# Substitutions in a nanobody against a bacterial DUF4242 domain-containing protein

Target sequence: MPRFIIERNIPQAGDWSDEEADDVTAKSEEVLANLPDVQWQLSYVVDDKLYCVYDAPDAESVNEHARRGGFPADKVSEVRRIIDPTSGGR

Starting nanobody, numbered sequentially along the chain: EVQLVESGGGLVQPGRSLTLSCAASGFTVSDYTVGWYRQAPGKQRELVAAIFTRVLIYADSVKGRFTISRDNAKNSIYLQMNSLRPEDTALYYCAAIESGIGSKTYWGQGTQVTVSS

Backbone model:
């Protein structure tokens, strides 16, 4: 299954309270309940941006999640390779 | 087509209140990030308030004085501005950020708010 990184510009995202973060999570999960081929892995929340990681069959499936959820998707990048400290001959 | 029409601007004295309204058509306000920006003469356009999903966002300069709200039944966005100050004088724009890939920001034409004695 392809993996995508989605950048979303959201002002003051890094200042969310726990309740606000929980509300955003709940909204995404409501949308995903009707998109079984779209699998949310995680999201990193920084100052004014989210980096979201999804597994999906194509970018259009990611776009459908964004449209239904009311989420901007300023940049969508397909992951071509994953590397970590263990990938260099350990 | 997406349209945003602001209303409610005017001339008011310091310490008074105004309510700005934005009627949206061509999209459902709950499906977009929506908000208010302002631009004072000689300054850059700046965020005033926005709604992302159910999260309310405010610039530090307006926290505690301004309240953004959304009425999904009327497909409209509001800005309640209390305790107005001369530095709040600006052209106020309603904005909507399209959801999905290639997010486009739609702007209204703006409504002038002038706070002066």
């Amino acid at each position: 299954m392809p993996r995508f990184i989605i950048e979303r510009n959201i002002p003051q995202a890094g200042d969310w309270s726990d309740e606000e973060a929980d509300d955003v999570t709940a909204k995404s999960e409501e949308v995903l309940a009707n998109l079984p081929d779209v699998q949310w892995q995680l999201s990193y929340v920084v100052d004014d941006k989210l980096y979201c990681v999804y597994d999906a069959p194509d970018a259009e499936s990611v776009n459908e999640h964004a449209r239904r959820g009311g989420f901007p998707a300023d940049k969508v990048s397909e992951v071509r390779r994953i590397i970590d400290p263990t990938s260099g001959g350990r | 087509e997406v349209q945003l029409v602001e209303s409610g601007g005017g001339l008011v004295q310091p310490g008074r209140s105004l309510t700005l309204s934005c009627a949206a058509s061509g999209f459902t306000v709950s499906d977009y990030t929506v908000g208010w920006y302002r631009q004072a003469p000689g300054k850059q356009r700046e965020l005033v308030a926005a709604i992302f999903t159910r999260v309310l966002i405010y610039a530090d300069s307006v926290k505690g004085r301004f309240t953004i709200s959304r009425d999904n039944a009327k497909n409209s966005i509001y800005l309640q501005m209390n305790s107005l100050r001369p530095e709040d004088t600006a052209l106020y724009y309603c904005a909507a950020i399209e959801s999905g890939i290639g997010s486009k920001t739609y702007w209204g034409q703006g409504t002038q708010v002038t706070v002066s004695s």

All structures and binding effects described here are predicted rather than measured.

## Round 1: Tyr33, Asn54, Asn98 and Asp100

Tyrosine in place of Thr33, asparagine in place of both Arg54 and Glu98, and aspartate in place of Gly100 give a predicted loss against the starting nanobody. The first three original residues only graze the target, but Gly100 in CDR3 forms backbone hydrogen bonds with the target's Phe71 and Ala73. A side chain may disturb that close approach, although the variant has no reliable pose to show it.

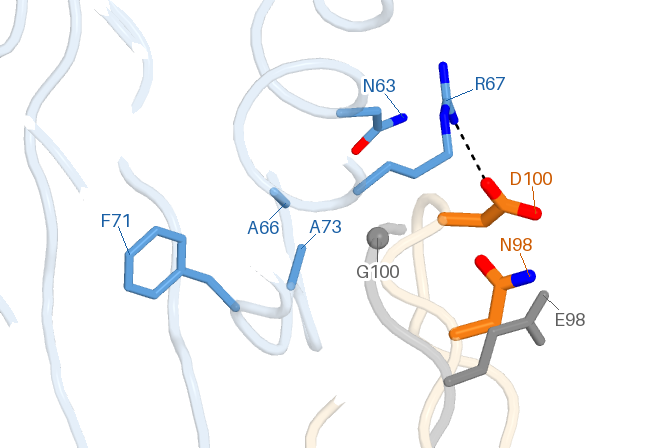
Aspartate in place of Gly100 and asparagine in place of Glu98 near target Phe71 and Ala73, with old side chains gray, new ones orange and target residues blue. The close-ups each come from a single predicted structure, whose polar contacts are dashed; the text goes by what most predictions agree on, which may be fewer bonds.

## Round 2: Met52

With methionine in place of Phe52, the modelled interface deteriorates. This CDR2 ring rests against a hydrophobic patch formed by the target's Ile10, Trp16, Val24 and Phe71. The variant cannot be placed with confidence, but flexible methionine probably fills the patch less well than a flat, rigid ring.

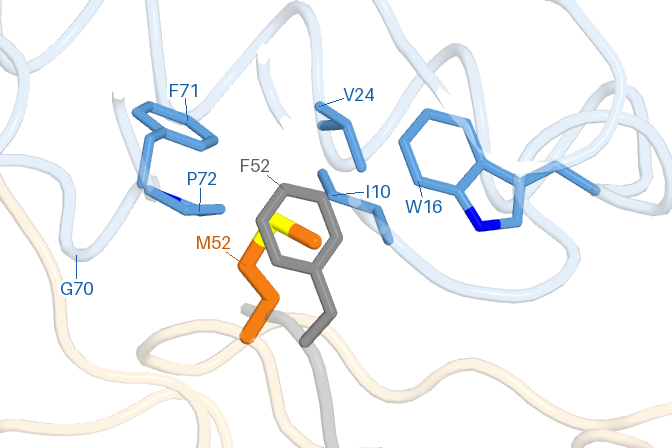
Methionine in place of Phe52, among target Ile10, Trp16, Val24 and Phe71.

## Round 3: Trp52, Val53, Gly97 and Asp101

Tryptophan in place of Phe52, valine in place of Thr53, glycine in place of Ile97 and aspartate in place of Ile101 produce a large predicted loss. The new contacts are uncertain. Tryptophan may crowd the hydrophobic patch, and aspartate puts charge where Ile101 meets the target's Ala59, Asn63 and Val76, but no substitution can be blamed alone.

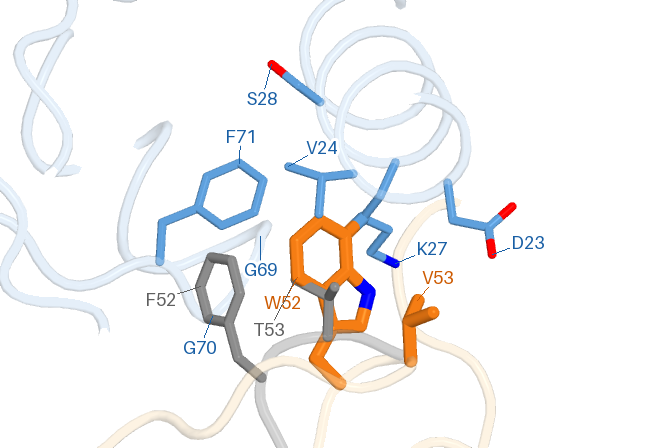
Tryptophan in place of Phe52 and valine in place of Thr53, near target Val24, Lys27 and Phe71.

## Round 4: Thr55 and Tyr56

Threonine in place of Val55 and tyrosine in place of Leu56 bring a predicted loss. In CDR2, Val55 lies against the target's helical Glu20, which Leu56 only brushes. Added polarity or bulk may fit poorly there, though no dependable pose supports either explanation.

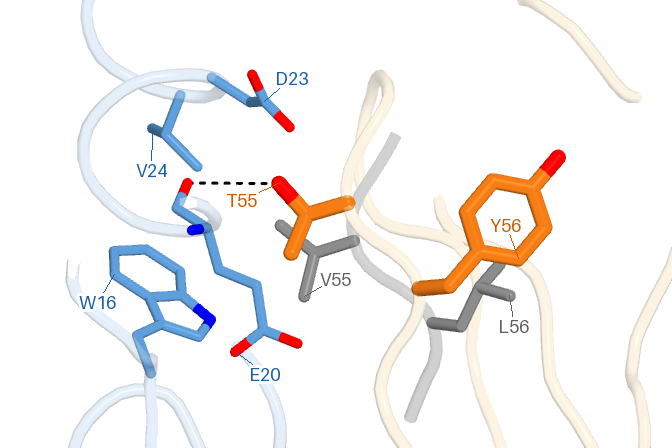
Threonine in place of Val55 and tyrosine in place of Leu56, near target Trp16 and Glu20.

## Round 5: Val53

With valine alone in place of Thr53, the modelled interface improves, and this variant replaces the start as the running best. Both residues contact the target's Lys27 and Phe71. Exchanging a hydroxyl for a methyl plausibly suits the aromatic ring and the hydrocarbon stretch of lysine. The gain comes even though the binder's Ser103 loses its hydrogen bond to the backbone of target Ala73. Round 3 includes the same valine, so a losing combination can hide a useful substitution.

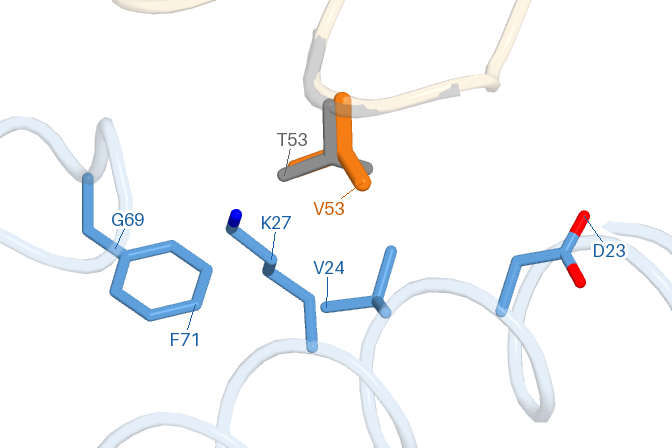
Valine in place of Thr53, beside target Lys27 and Phe71.

## Round 6: Ser59 and Leu101

Putting serine in place of the binder's Ala59 and leucine in place of Ile101 yields a predicted loss. Position 59 skims target Gln12 either way. Leu101 keeps the contacts with target Asn63 and Val76 but misses the target's own Ala59, while Gly100 loses its bond to target Ala73. The different branching may shift CDR3.

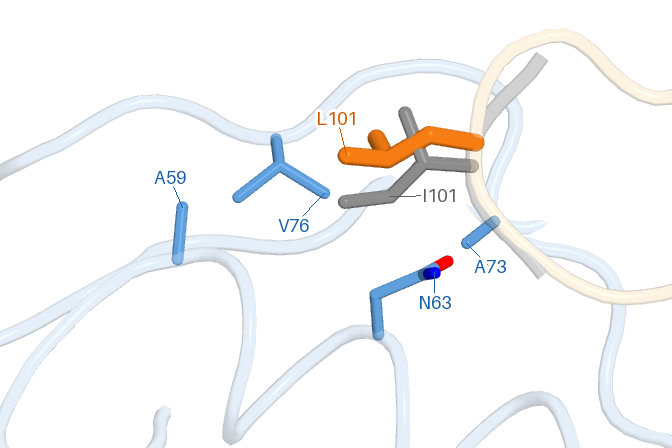
Leucine in place of Ile101, near target Ala59, Asn63 and Val76.

## Round 7: Ser54 and Asp97

Serine in place of Arg54 and aspartate in place of Ile97 give a predicted gain, and both join the running best. The long arginine hardly engages the target's Asp23 despite their opposite charges, whereas serine hydrogen-bonds to it. This may outweigh the loss of the bond between Gly100 and target Ala73. Position 97 has no stable target contact before or after, though an indirect contribution remains possible.

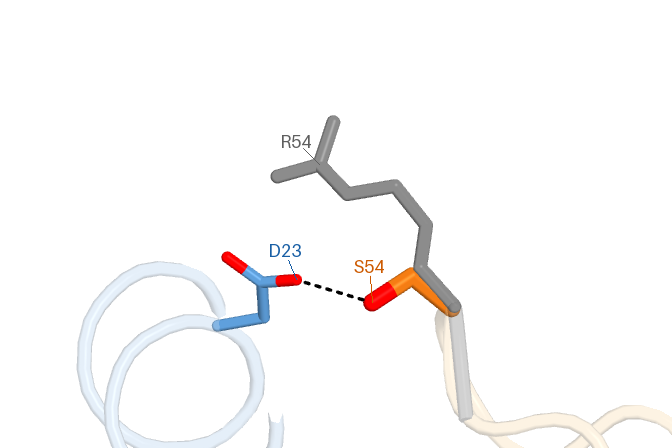
Serine in place of Arg54, beside target Asp23.

## Round 8: Ser31, Leu55, Tyr56 and Gly99

With serine in place of Asp31, leucine in place of Val55, tyrosine in place of Leu56 and glycine in place of Ser99, the modelled interface deteriorates sharply. In the running best, Val55 fits against target Trp16 and Glu20, and Ser99 against target Gly70. Larger CDR2 residues may crowd the helix and glycine may loosen CDR3, but the pose is too uncertain to tell.

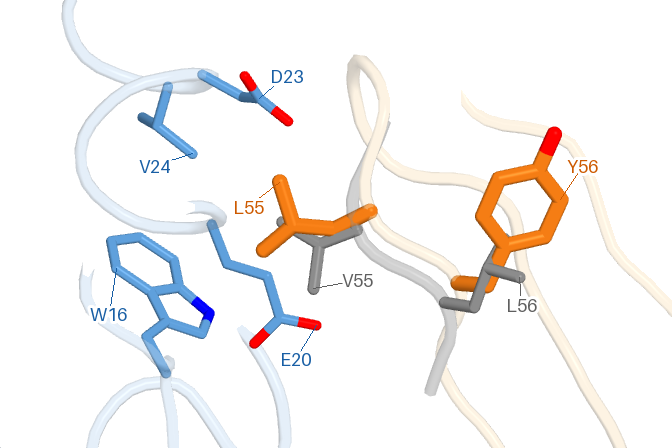
Leucine in place of Val55 and tyrosine in place of Leu56, near target Trp16 and Glu20.

## Round 9: His32, Leu53, Pro99 and Gly101

Histidine in place of Tyr32, leucine in place of Val53, proline in place of Ser99 and glycine in place of Ile101 produce a predicted gain. All four are carried forward.

Leu53 retains target Lys27 and Phe71 and also reaches Val24, extending the hydrophobic contact. Pro99 keeps target Gly70, adds Arg67 and may stiffen CDR3. Gly101 gives up isoleucine's packing and the backbone hydrogen bond to target Asn63, while position 32 in CDR1 still makes no lasting contact. The added packing is a plausible cause, but the individual effects are not separated.

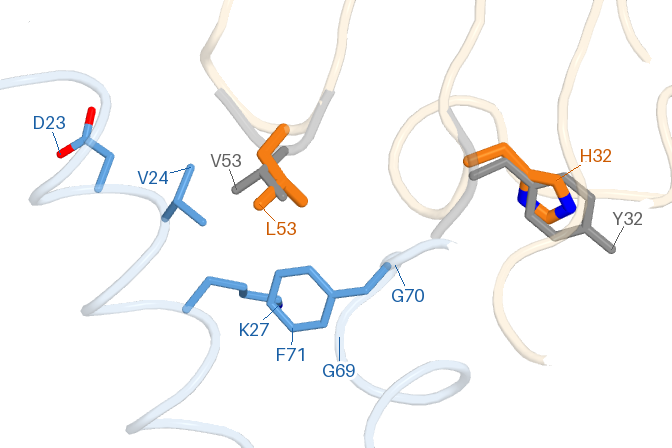
Leucine in place of Val53 and histidine in place of Tyr32, with target Val24, Lys27 and Phe71.

## Round 10: Trp99 and His103

Tryptophan in place of Pro99 and histidine in place of Ser103 lead to a large predicted loss. Position 99 leaves target Arg67 and Gly70 for Ile10, Pro11 and Pro72, and the light contact at 103 moves from target Asp74 to Arg67. Framework Leu47 loses target Pro11, and Leu53 loses target Phe71, suggesting that the binder shifts to accommodate the bulky indole.

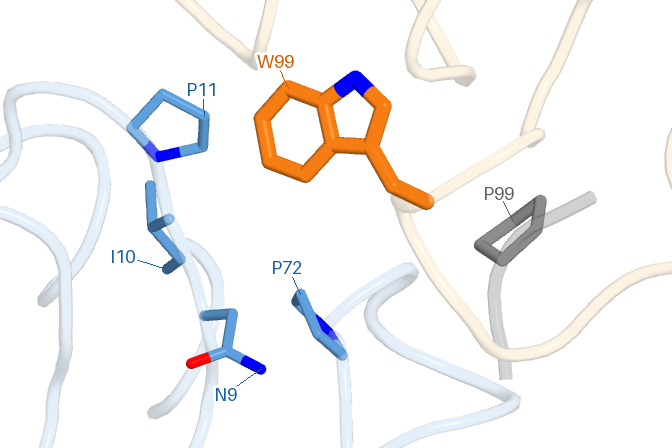
Tryptophan in place of Pro99 near target Ile10, Pro11 and Pro72, with the old binder laid onto the new pose.

## Round 11: Ile53

Isoleucine in place of Leu53 leaves the modelled interface about level, so leucine stays. Both isomers meet target Val24, Lys27 and Phe71, suggesting that this spot accepts either branching. Extra packing between Ser54 and target Asp23 brings no clear benefit.

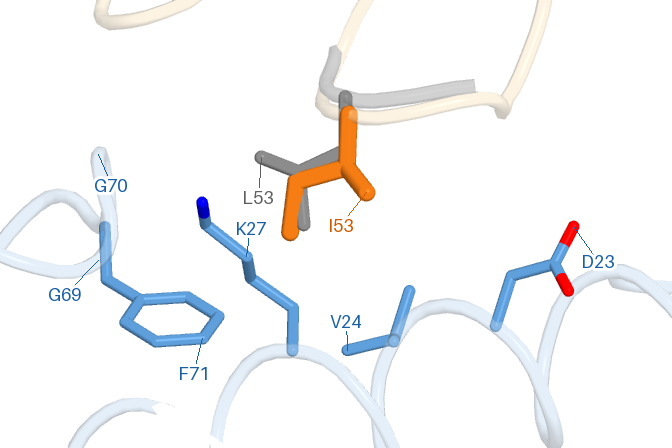
Isoleucine in place of Leu53, beside target Val24, Lys27 and Phe71.

## Round 12: Tyr52, Arg56, Leu101 and His103

Tyrosine in place of Phe52, arginine in place of Leu56, leucine in place of Gly101 and histidine in place of Ser103 give a large predicted loss. Tyr52 hydrogen-bonds to the backbone of target Gly69 but abandons Ile10, Trp16 and Val24, and Leu53 loses target Phe71. The hydroxyl may draw the ring off its hydrophobic patch. New backbone hydrogen bonds from Arg56 to target Glu20 and from Leu101 to target Asn63 do not compensate.

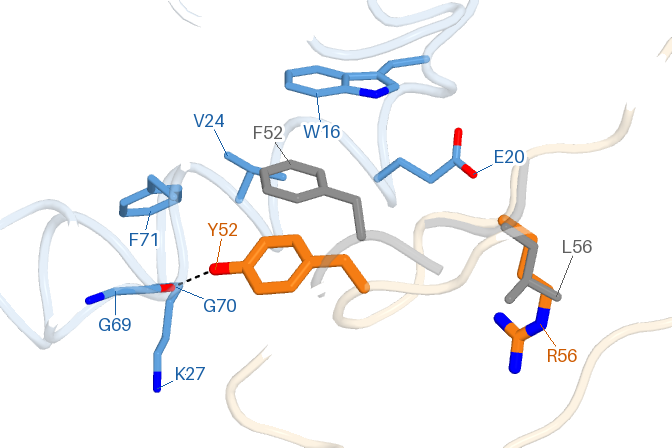
Tyrosine in place of Phe52 and arginine in place of Leu56, near target Glu20, Gly69 and Phe71.

## Round 13: Val100 and Lys103

With valine in place of Gly100 and lysine in place of Ser103, the modelled interface deteriorates. Position 100 trades its backbone bonds with target Phe71 and Ala73 for packing against Asn63 and Arg67, while Pro99 leaves target Arg67 and bonds to Ala73. The added side chain seems to displace the loop. Lys103 only grazes target Asn9 and Asp74.

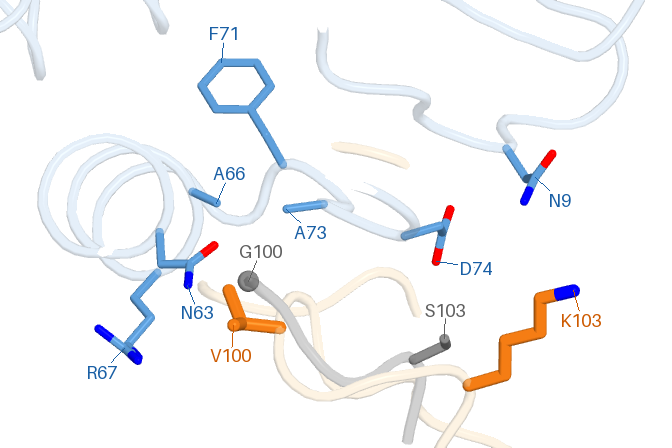
Valine in place of Gly100 and lysine in place of Ser103, near target Asn63, Arg67 and Asp74.

## Round 14: Gly57 and Leu58

Glycine in place of Ile57 and leucine in place of Tyr58 cause a large predicted loss. Ile57's packing against the target's Pro11 and Gln12 disappears, as do the hydrogen bonds from the Tyr58 backbone to target Gln12 and from Ser54 to target Asp23. This end of CDR2 probably anchors the binder on the target loop, and a new contact between Ala50 and target Pro11 does not replace it.

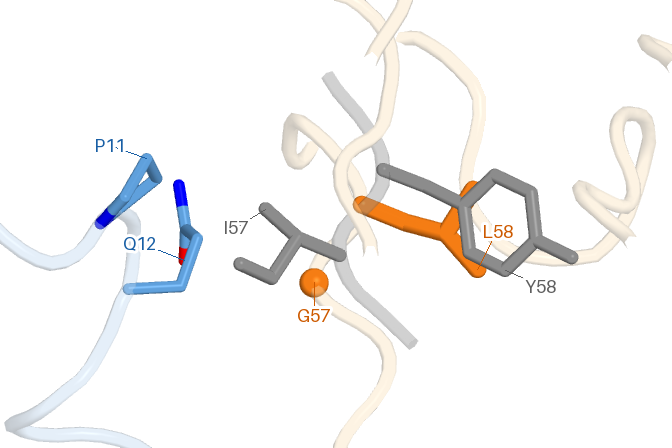
Glycine in place of Ile57 and leucine in place of Tyr58, beside target Pro11 and Gln12.

## Round 15: His58 and Met100

Given histidine in place of Tyr58 and methionine in place of Gly100, the modelled interface deteriorates greatly. His58 preserves the backbone bond to target Gln12. Met100 leans on target Arg67 and forfeits the bonds to Phe71 and Ala73, although Pro99 gains one to target Arg67. The resemblance to round 13 makes position 100 the likelier cause.

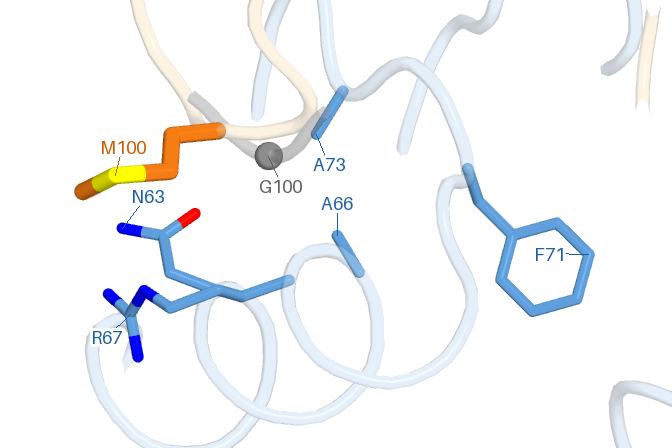
Methionine in place of Gly100, near target Arg67, Phe71 and Ala73.

## Round 16: Pro31 and Ala101

Proline in place of Asp31 and alanine in place of Gly101 make little predicted difference, and neither is kept. Position 31 only skims target Gly70 in both forms. Ala101 restores a backbone hydrogen bond to target Asn63, and the contacts do not explain why no gain follows.

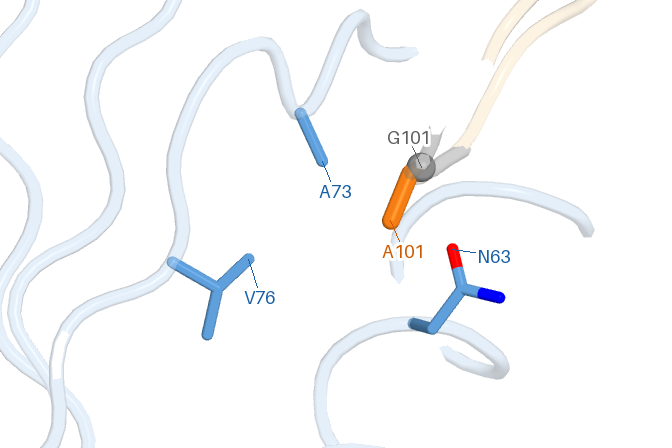
Alanine in place of Gly101, near target Asn63, Ala73 and Val76.

## What this target wants from a binder

The best design overall is that of round 9, a large predicted gain over the start. It carries His32, Leu53, Ser54, Asp97, Pro99 and Gly101.

Final sequence: EVQLVESGGGLVQPGRSLTLSCAASGFTVSDHTVGWYRQAPGKQRELVAAIFLSVLIYADSVKGRFTISRDNAKNSIYLQMNSLRPEDTALYYCAADEPGGGSKTYWGQGTQVTVSS

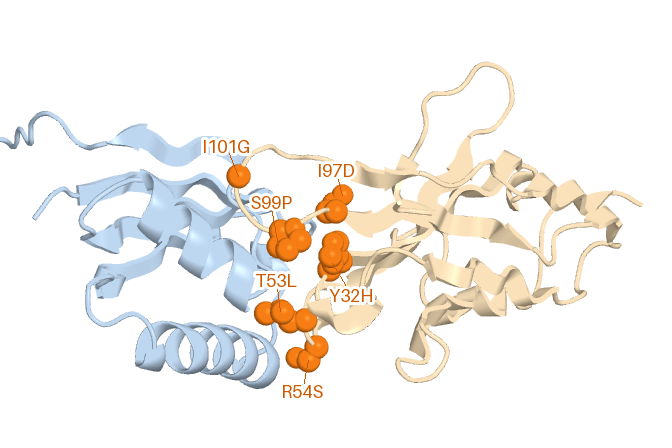
The whole final complex, with the target pale blue, the binder pale orange and side chains that differ from the start as orange spheres.

The predictions favor a largely hydrophobic CDR2, with phenylalanine at 52 against target Ile10, Trp16, Val24 and Phe71, leucine or isoleucine at 53, and compact valine at 55. Beside these, a small polar serine at 54 bonds to target Asp23. The aliphatic Leu47 and Ile57, with the backbone of Tyr58, hold the target's Pro11–Gln12 loop. In CDR3, the models favor proline at 99 and glycine at 100, whose backbone pairs with target Phe71 and Ala73.

The predictions disfavor replacing Phe52, adding a side chain at 100, introducing bulk at 55, 56 or 99, and stripping the side chain from 57. Apart from methionine at 52, these cautions are inferred from substitutions made in combination.